Client: How does a binder cover exposed aromatic rings while also satisfying the lysines and backbone groups around them? That is the problem at this site on L-dopachrome isomerase from Chlamydomonadales.

The target sequence is: MPTLNIITNVPGDRVTSSDVLKALSKAVSKSVGKPEQWVMCSLTTDKPMIYGGSEEPCAFGYLMSIGSIGGDKNKAISAAICEVLSSQLGVPAARVYIEFSDAKASDVGWNGSTFA

The starting minibinder, 86 residues long, is: ELKQLDADMSFEENIEVMEEIVEYAYDGYREDVEEERGGPPTPEEIRADLNVDYKFSREWFRQNFPEDLDRFDAAFAALLAELVAR

Backbone model:
Amino acid sequence: MPTLNIITNVPGDRVTSSDVLKALSKAVSKSVGKPEQWVMCSLTTDKPMIYGGSEEPCAFGYLMSIGSIGGDKNKAISAAICEVLSSQLGVPAARVYIEFSDAKASDVGWNGSTFA
Amino acid sequence: ELKQLDADMSFEENIEVMEEIVEYAYDGYREDVEEERGGPPTPEEIRADLNVDYKFSREWFRQNFPEDLDRFDAAFAALLAELVAR
């Protein structure tokens, strides 16, 4: 049940958000190792952002998952997400931060309950 | 490309897809635990991890095949028992 939230300063009029979301969904599914039917992705473009004193393209990602992340696996997940952000949004990997959150099943609500 | 559950397929075809989804999740989870700890997950850890896949799959089957939930539960339980035994 991974959920990825991406914010970026890339202008929304230069991207096809649906294509980016589909690519992110597949990348998360493959790299995290969960079926794509359980994956959620969101993308926010046109966010005012500055990184290293520069307003050049950058992005922040937040990936929450109940297990299936952590340690060296996060390196592969980061690489998979960054490949999409680079190829589809033109955001260099060096200008992307991703925060990973390994959540307890009891701390994730779904379908009016939790995964506990 | 990963297979997906599909209301236009039969119950039996969707059970096969569910089994592939769960095995994919199990393989990924087992690989993660082996990499982090140098050994396999315990049966209880496997059950806890796959409980997420159970809840997602069961809700989908409840919506699309509500009269066959007992058959779904039996199929999932059999697969879980097999995966735990590996």
């Amino acid at each position: 049940m991974p959920t990825l939230n991406i914010i970026t300063n890339v202008p929304g009029d230069r991207v096809t958000s649906s294509d980016v979301l589909k690519a992110l969904s597949k990348a998360v599914s493959k790299s995290v190792g969960k079926p794509e039917q359980w994956v959620m992705c969101s993308l926010t473009t046109d966010k005012p952002m500055i990184y290293g004193g520069s307003e050049e393209p950058c992005a922040f990602g937040y990936l929450m998952s109940i297990g299936s992340i952590g340690g060296d696996k996060n390196k592969a997940i980061s690489a998979a997400i960054c490949e999409v952000l680079s190829s589809q949004l033109g955001v260099p990997a060096a200008r992307v931060y991703i925060e990973f959150s390994d959540a307890k099943a009891s701390d994730v609500g779904w379908n009016g309950s939790t995964f506990a | 490309e990963l297979k997906q559950l599909d209301a236009d397929m039969s119950f039996e075809e969707n059970i096969e897809v569910m089994e592939e989804i769960v095995e994919y999740a199990y393989d990924g989870y087992r690989e993660d635990v082996e990499e982090e700890r140098g050994g396999p997950p315990t049966p209880e850890e496997i059950r806890a991890d796959l409980n997420v896949d159970y809840k997602f799959s069961r809700e989908w089957f409840r919506q699309n095949f509500p009269e066959d939930l007992d058959r779904f539960d039996a199929a999932f339980a059999a697969l879980l028992a097999e995966l735990v035994a590996r």

Consultant: All the structures and binding effects we discuss are computed, not measured. At the start, the binder's second helix sets Val52 and Phe56 against a patch formed by target Met1, Trp38, Ile66, Trp110 and Phe115. Binder Asp32 and Asp53 pair with target Lys73 and Lys34, respectively, while the binder's N-terminal loop runs past target Gln37. Each variant is made from the best design so far, the reference, and compared with it.

Client: What does Glu36Ser do in the binder's first helix?

Consultant: It ranks about the same, so the starting design remains the reference. The glutamate only grazes target Gly70 and Gly71, and serine finds no lasting partner. There seems to be little to lose at this edge.

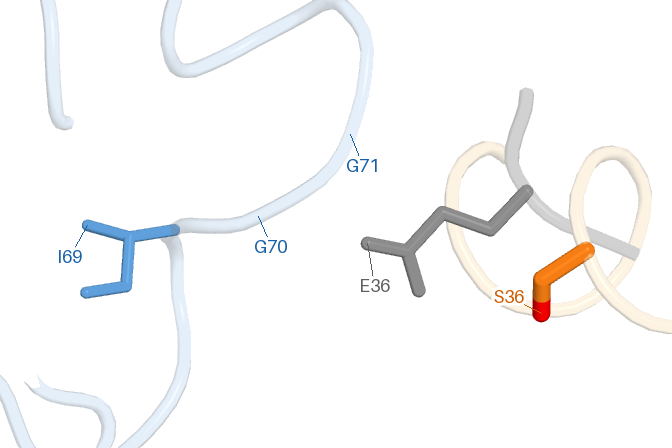
Glu36Ser near target Ile69, Gly70 and Gly71, with the old side chain gray, the new one orange and target residues blue. Here and below, any dashes link polar atoms that lie close in one sampled model; the description keeps to bonds found in a majority of the models.

Client: And Phe56Asn, in the second helix?

Consultant: This variant ranks higher and becomes the reference. Phenylalanine lies against target Met1, Trp38, Trp110 and Phe115, whereas asparagine keeps only Trp38 and Phe115. Binder Leu5 and Trp60 now reach target Trp38, and binder Ile21 leaves it. Removing a rigid ring may let the neighbours settle more comfortably.

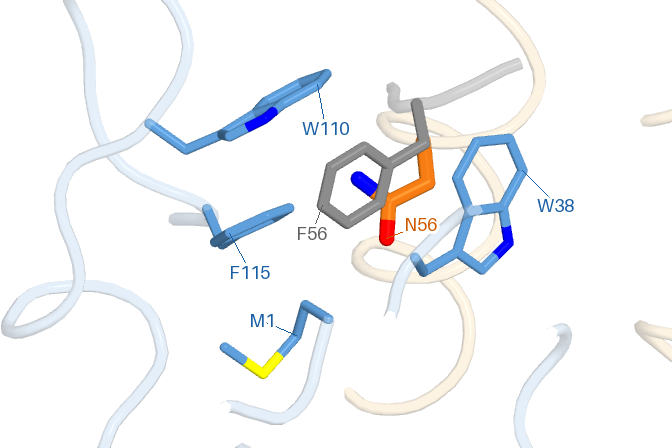
Phe56Asn among target Met1, Trp38, Trp110 and Phe115.

Client: What happens with Leu5Lys in the N-terminal loop?

Consultant: It is predicted to bind far worse and is dropped. Leucine makes a backbone hydrogen bond to target Gln37 and rests against target Trp38. With lysine, the binder cannot be placed reliably, so the new contacts are unknown. A charge may be poorly tolerated where leucine covers the ring.

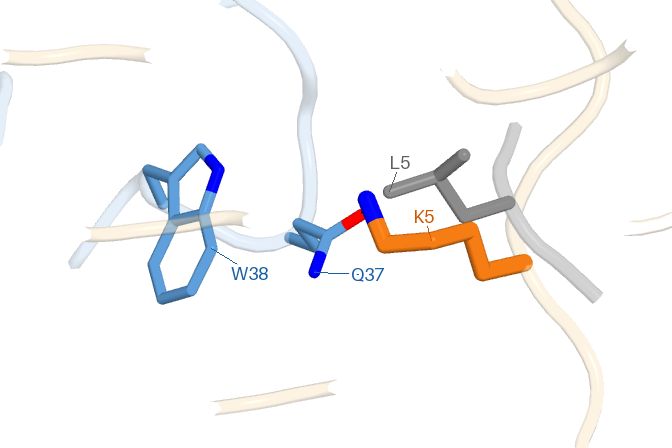
Leu5Lys with target Gln37 and Trp38.

Client: How about Lys3Gln in the same loop?

Consultant: The ranking hardly moves, and Lys3 stays. Neither side chain holds a contact with the target, which suggests that this charge matters little to the interface.

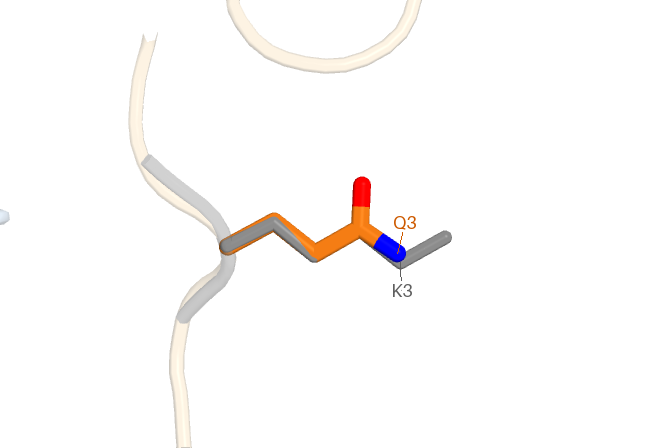
Lys3Gln, with no target residue near enough to show.

Client: What comes of Tyr24Asp in the first helix?

Consultant: It ranks lower, so tyrosine is retained. The ring lies over target Gly33, where the lack of a side chain leaves the backbone accessible, but aspartate makes no stable contact. Binder Leu2 also loses target Lys34, binder Asp32 its salt bridge, and binder Asn51 its hydrogen bond to the target Phe115 backbone. The ring may help seat the whole binder.

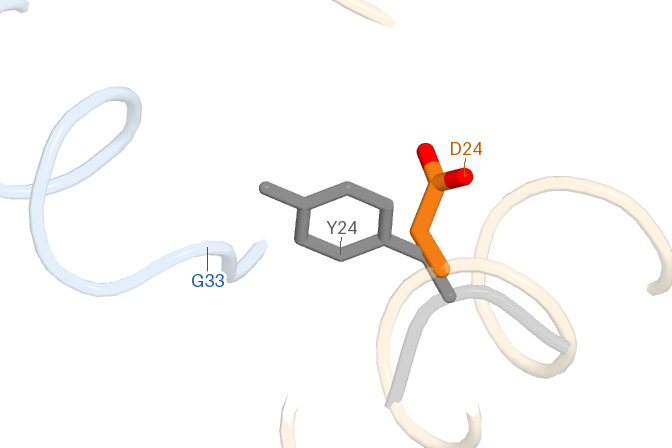
Tyr24Asp beside target Gly33.

Client: And Ser57Ala in the second helix?

Consultant: Predicted binding is worse, and the reference keeps serine. Alanine sits against target Trp38, which serine only skims. However, binder Gln4 shifts from target Gln37 to Pro35 and the Glu36 backbone, and the salt bridge to target Lys73 disappears. Closer local packing may come at the cost of the fit elsewhere.

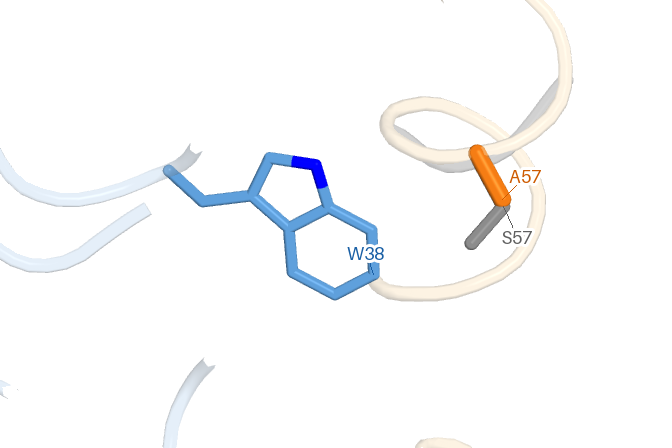
Ser57Ala next to target Trp38.

Client: What about Gly28Gln in the first helix together with Asn56Met?

Consultant: The pair ranks higher, and both mutations enter the reference. Gln28 brushes target Lys73, where glycine has no persistent contact. Met56 keeps target Trp38 and Phe115 and regains Met1 and Trp110, although binder Trp60 comes off Trp38. A long, flexible side chain plausibly fits between these rings, but neither mutation is tested alone, so neither can take the credit.

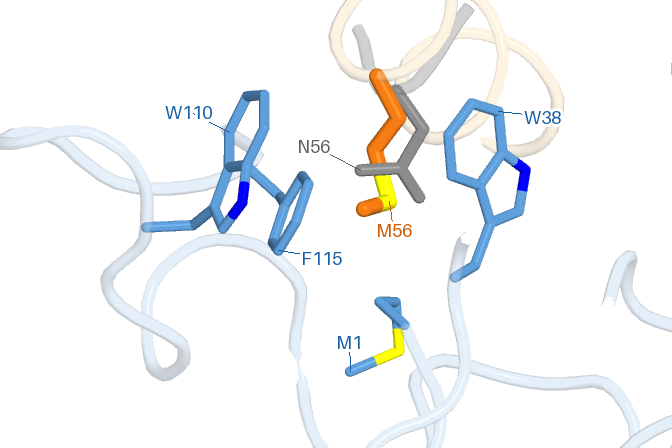
Asn56Met among target Met1, Trp38, Trp110 and Phe115.

Client: How does Asp49Tyr fare in the second helix?

Consultant: It is predicted to bind better and is carried forward. Aspartate has no regular partner on the target, while tyrosine hydrogen-bonds to target Lys34 and Ser68. The likely advantage is reach: the ring holds a hydroxyl out to polar groups that the short carboxylate does not engage.

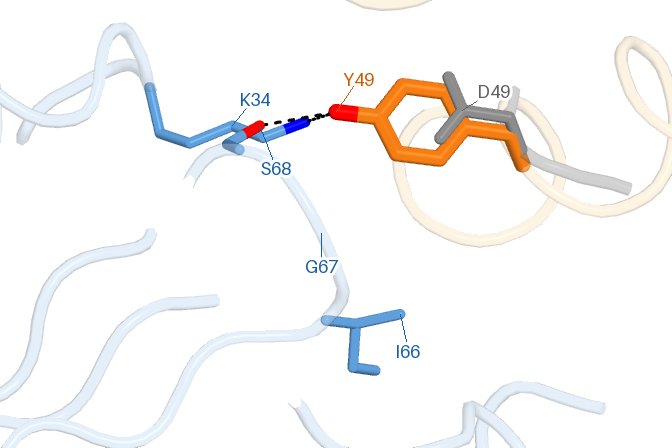
Asp49Tyr with target Lys34, Ile66, Gly67 and Ser68.

Client: Back in the loop, what does Leu5Pro do?

Consultant: That variant ranks lower and is set aside. Proline touches target Gln37, but leucine's backbone hydrogen bond to it is gone, as is the packing from binder Gln4. Proline has no amide hydrogen and restricts the backbone, either of which could explain the loss.

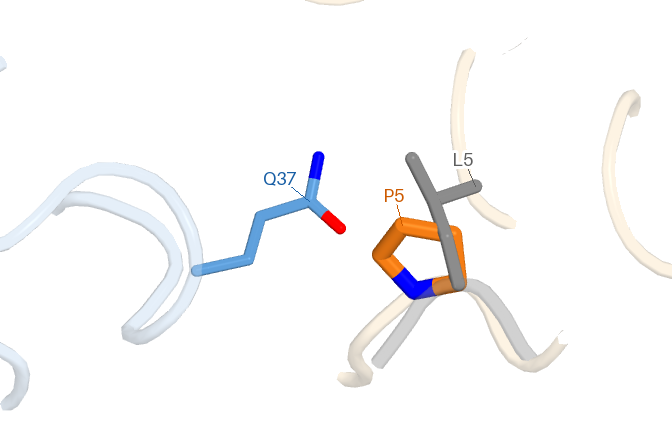
Leu5Pro beside target Gln37.

Client: And Glu1Ala at the N-terminus, combined with Val52Tyr in the second helix?

Consultant: Together they rank far lower, so neither is kept. Alanine gives up Glu1's salt bridge to target Lys30. Tyrosine retains valine's contacts with target Ile66 and Phe115, adds Met1, Lys34 and Trp38, and hydrogen-bonds to the Met1 backbone. Meanwhile, binder Tyr49 loses its bond to target Lys34, and binder Met56 loses target Met1. Crowding, the missing charge or both could be responsible.

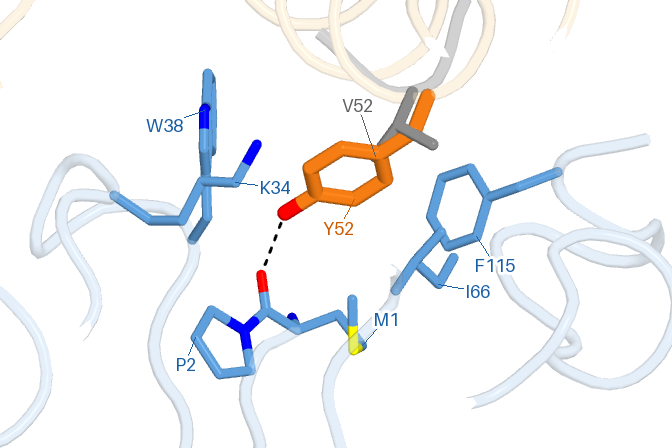
Val52Tyr among target Met1, Pro2, Lys34, Trp38, Ile66 and Phe115.

Client: What is the effect of Ile21Trp in the first helix?

Consultant: Predicted binding is essentially unchanged, and isoleucine stays. Both residues lean on target Pro35 and Trp38, and tryptophan also reaches Gln37. There appears to be room for a larger hydrophobic group, with no evident reward for it.

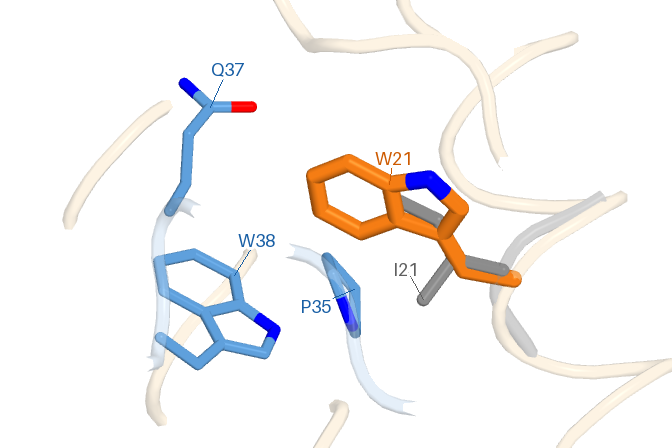
Ile21Trp against target Pro35, Gln37 and Trp38.

Client: What about Lys55Ile with Glu59Gly, both in the second helix?

Consultant: This variant is predicted to bind far worse, leaving the reference as it is. Lys55 hydrogen-bonds to the backbone of target Thr114 and Ala116 while lying along Phe115. Isoleucine touches target Trp110 and Phe115, but its side chain cannot make those bonds. Glycine gives up most of Glu59's contact with target Trp110, and binder Met56 loses target Met1. Lost hydrogen bonds and a helix loosened by glycine are both plausible causes.

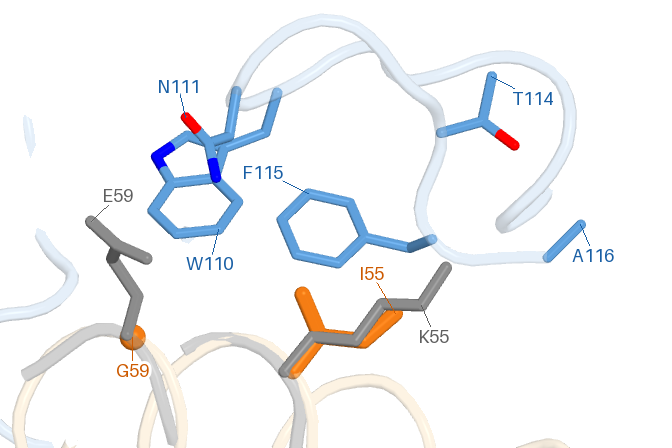
Lys55Ile and Glu59Gly with target Trp110, Asn111, Thr114, Phe115 and Ala116.

Client: And Asn51Leu with Ser57Tyr, in that same helix?

Consultant: They rank far lower, and both are discarded. Asn51's hydrogen bond to the target Phe115 backbone gives way to a glancing contact with Phe115 and Ala116. Tyr57 presses on target Trp38, as binder Leu5 and Trp60 now do, but binder Leu2, Gln4 and Tyr24 lose target Pro35, Gln37 and Gly33, respectively. The mutations' effects cannot be separated, though the extra packing evidently does not compensate.

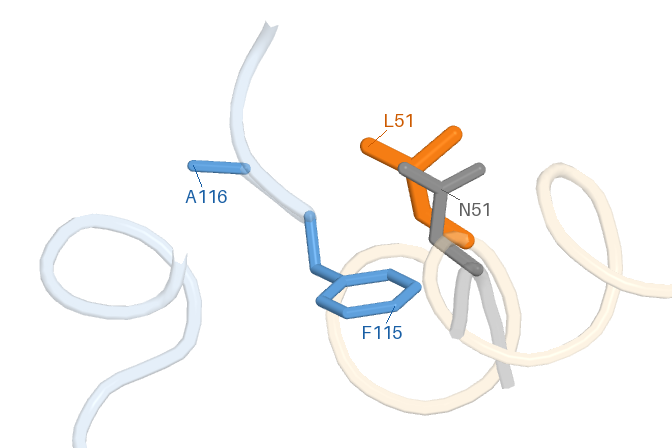
Asn51Leu near target Phe115 and Ala116.

Client: How does Tyr24Phe compare?

Consultant: It comes out about level with the reference, which keeps tyrosine. Phenylalanine still covers target Gly33, and binder Ser57 gains contact with target Trp38. Taken with Tyr24Asp, this suggests that the ring matters and the hydroxyl is dispensable.

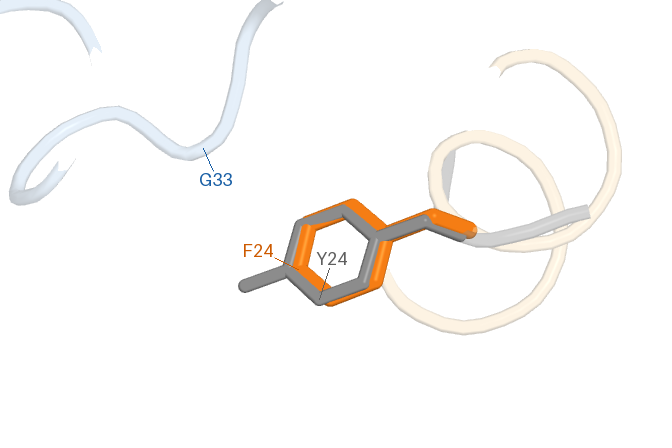
Tyr24Phe beside target Gly33.

Client: What does Met56Gln do?

Consultant: It ranks about the same, so methionine remains. Glutamine meets the same target residues, Met1, Trp38, Trp110 and Phe115, and adds a hydrogen bond to the Met1 backbone. Binder Gln4, Leu5 and Val52 gain contacts too, without a clear benefit. Length and flexibility may matter more here than being nonpolar, or the new bond may just repay the cost of taking an amide out of water.

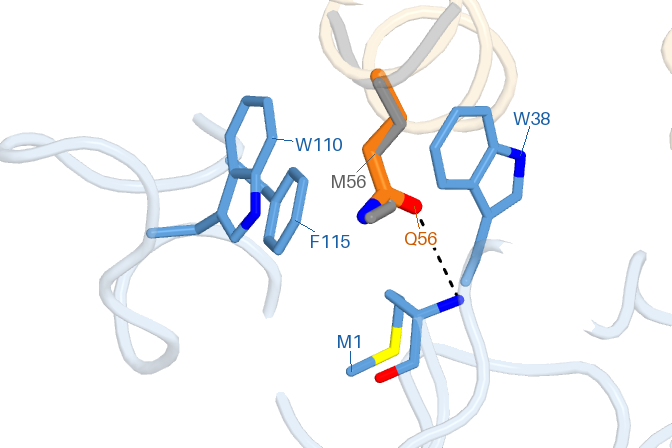
Met56Gln among target Met1, Trp38, Trp110 and Phe115.

Client: And Ala25Thr in the first helix?

Consultant: Predicted binding is far worse, and alanine is kept. A light touch on target Lys34 becomes a light touch on Pro35, which hardly explains so large a drop. Elsewhere, binder Leu5 and Ser57 gain contacts, but binder Leu2, Gln4 and Tyr49 lose theirs with target Lys34, Gln37 and Ser68, respectively. Perhaps the branched threonine disturbs the helix or its seating.

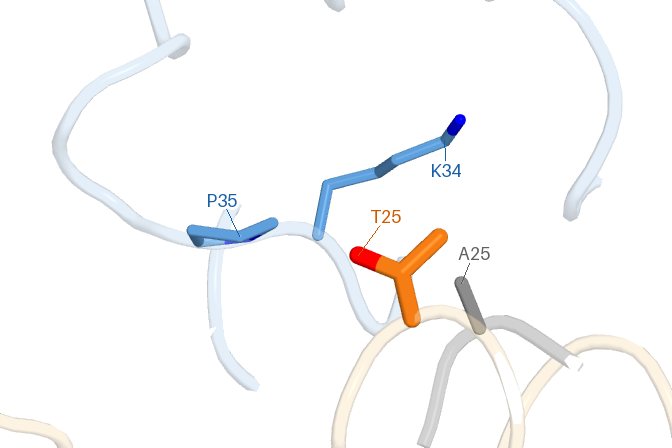
Ala25Thr near target Lys34 and Pro35.

Client: What about Trp60Tyr in the second helix?

Consultant: There is no appreciable change in rank, and tryptophan stays. Either ring only just reaches target Gln37, so this position appears peripheral in the reference.

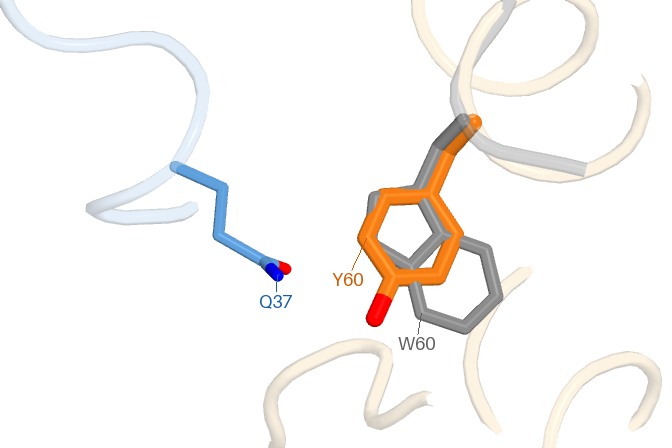
Trp60Tyr near target Gln37.

Client: Which design is best overall?

Consultant: The one carrying Gly28Gln, Asp49Tyr and Phe56Met relative to the start. It ranks far higher than the starting design, and its interface is predicted with confidence.

Its sequence is: ELKQLDADMSFEENIEVMEEIVEYAYDQYREDVEEERGGPPTPEEIRAYLNVDYKMSREWFRQNFPEDLDRFDAAFAALLAELVAR

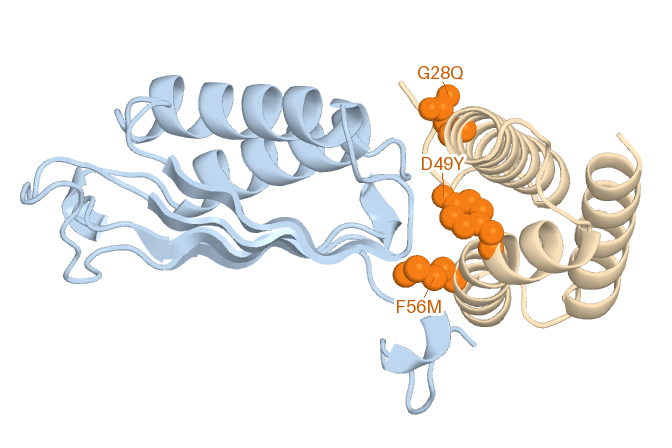
The whole final complex, with the target pale blue, the binder pale orange and the side chains changed by Gly28Gln, Asp49Tyr and Phe56Met as orange spheres.

Client: So what does this target want from a binder?

Consultant: The predictions favor a flexible side chain at binder position 56, methionine or glutamine, against target Met1, Trp38, Trp110 and Phe115, with the compact binder Val52 alongside. They also favor an aromatic ring at binder position 24 over target Gly33, and accept isoleucine or tryptophan at binder position 21.

Around that core, they favor polar groups with the right reach. The clearest case is binder Tyr49, bonding to target Lys34 and Ser68. Binder Asn51 and Lys55 hold the target's C-terminal backbone, and binder Glu1 pairs with target Lys30, though the evidence for these comes from paired mutations. The salt bridges from binder Asp32 and Asp53 are present in the best design but are not tested directly.

In the binder, the predictions argue against lysine or proline in place of Leu5, aspartate at 24, threonine in place of Ala25 and alanine in place of Ser57. They also caution against adding bulk or packing at the expense of existing hydrogen bonds and salt bridges, since several variants touch more of the aromatic patch and still rank lower.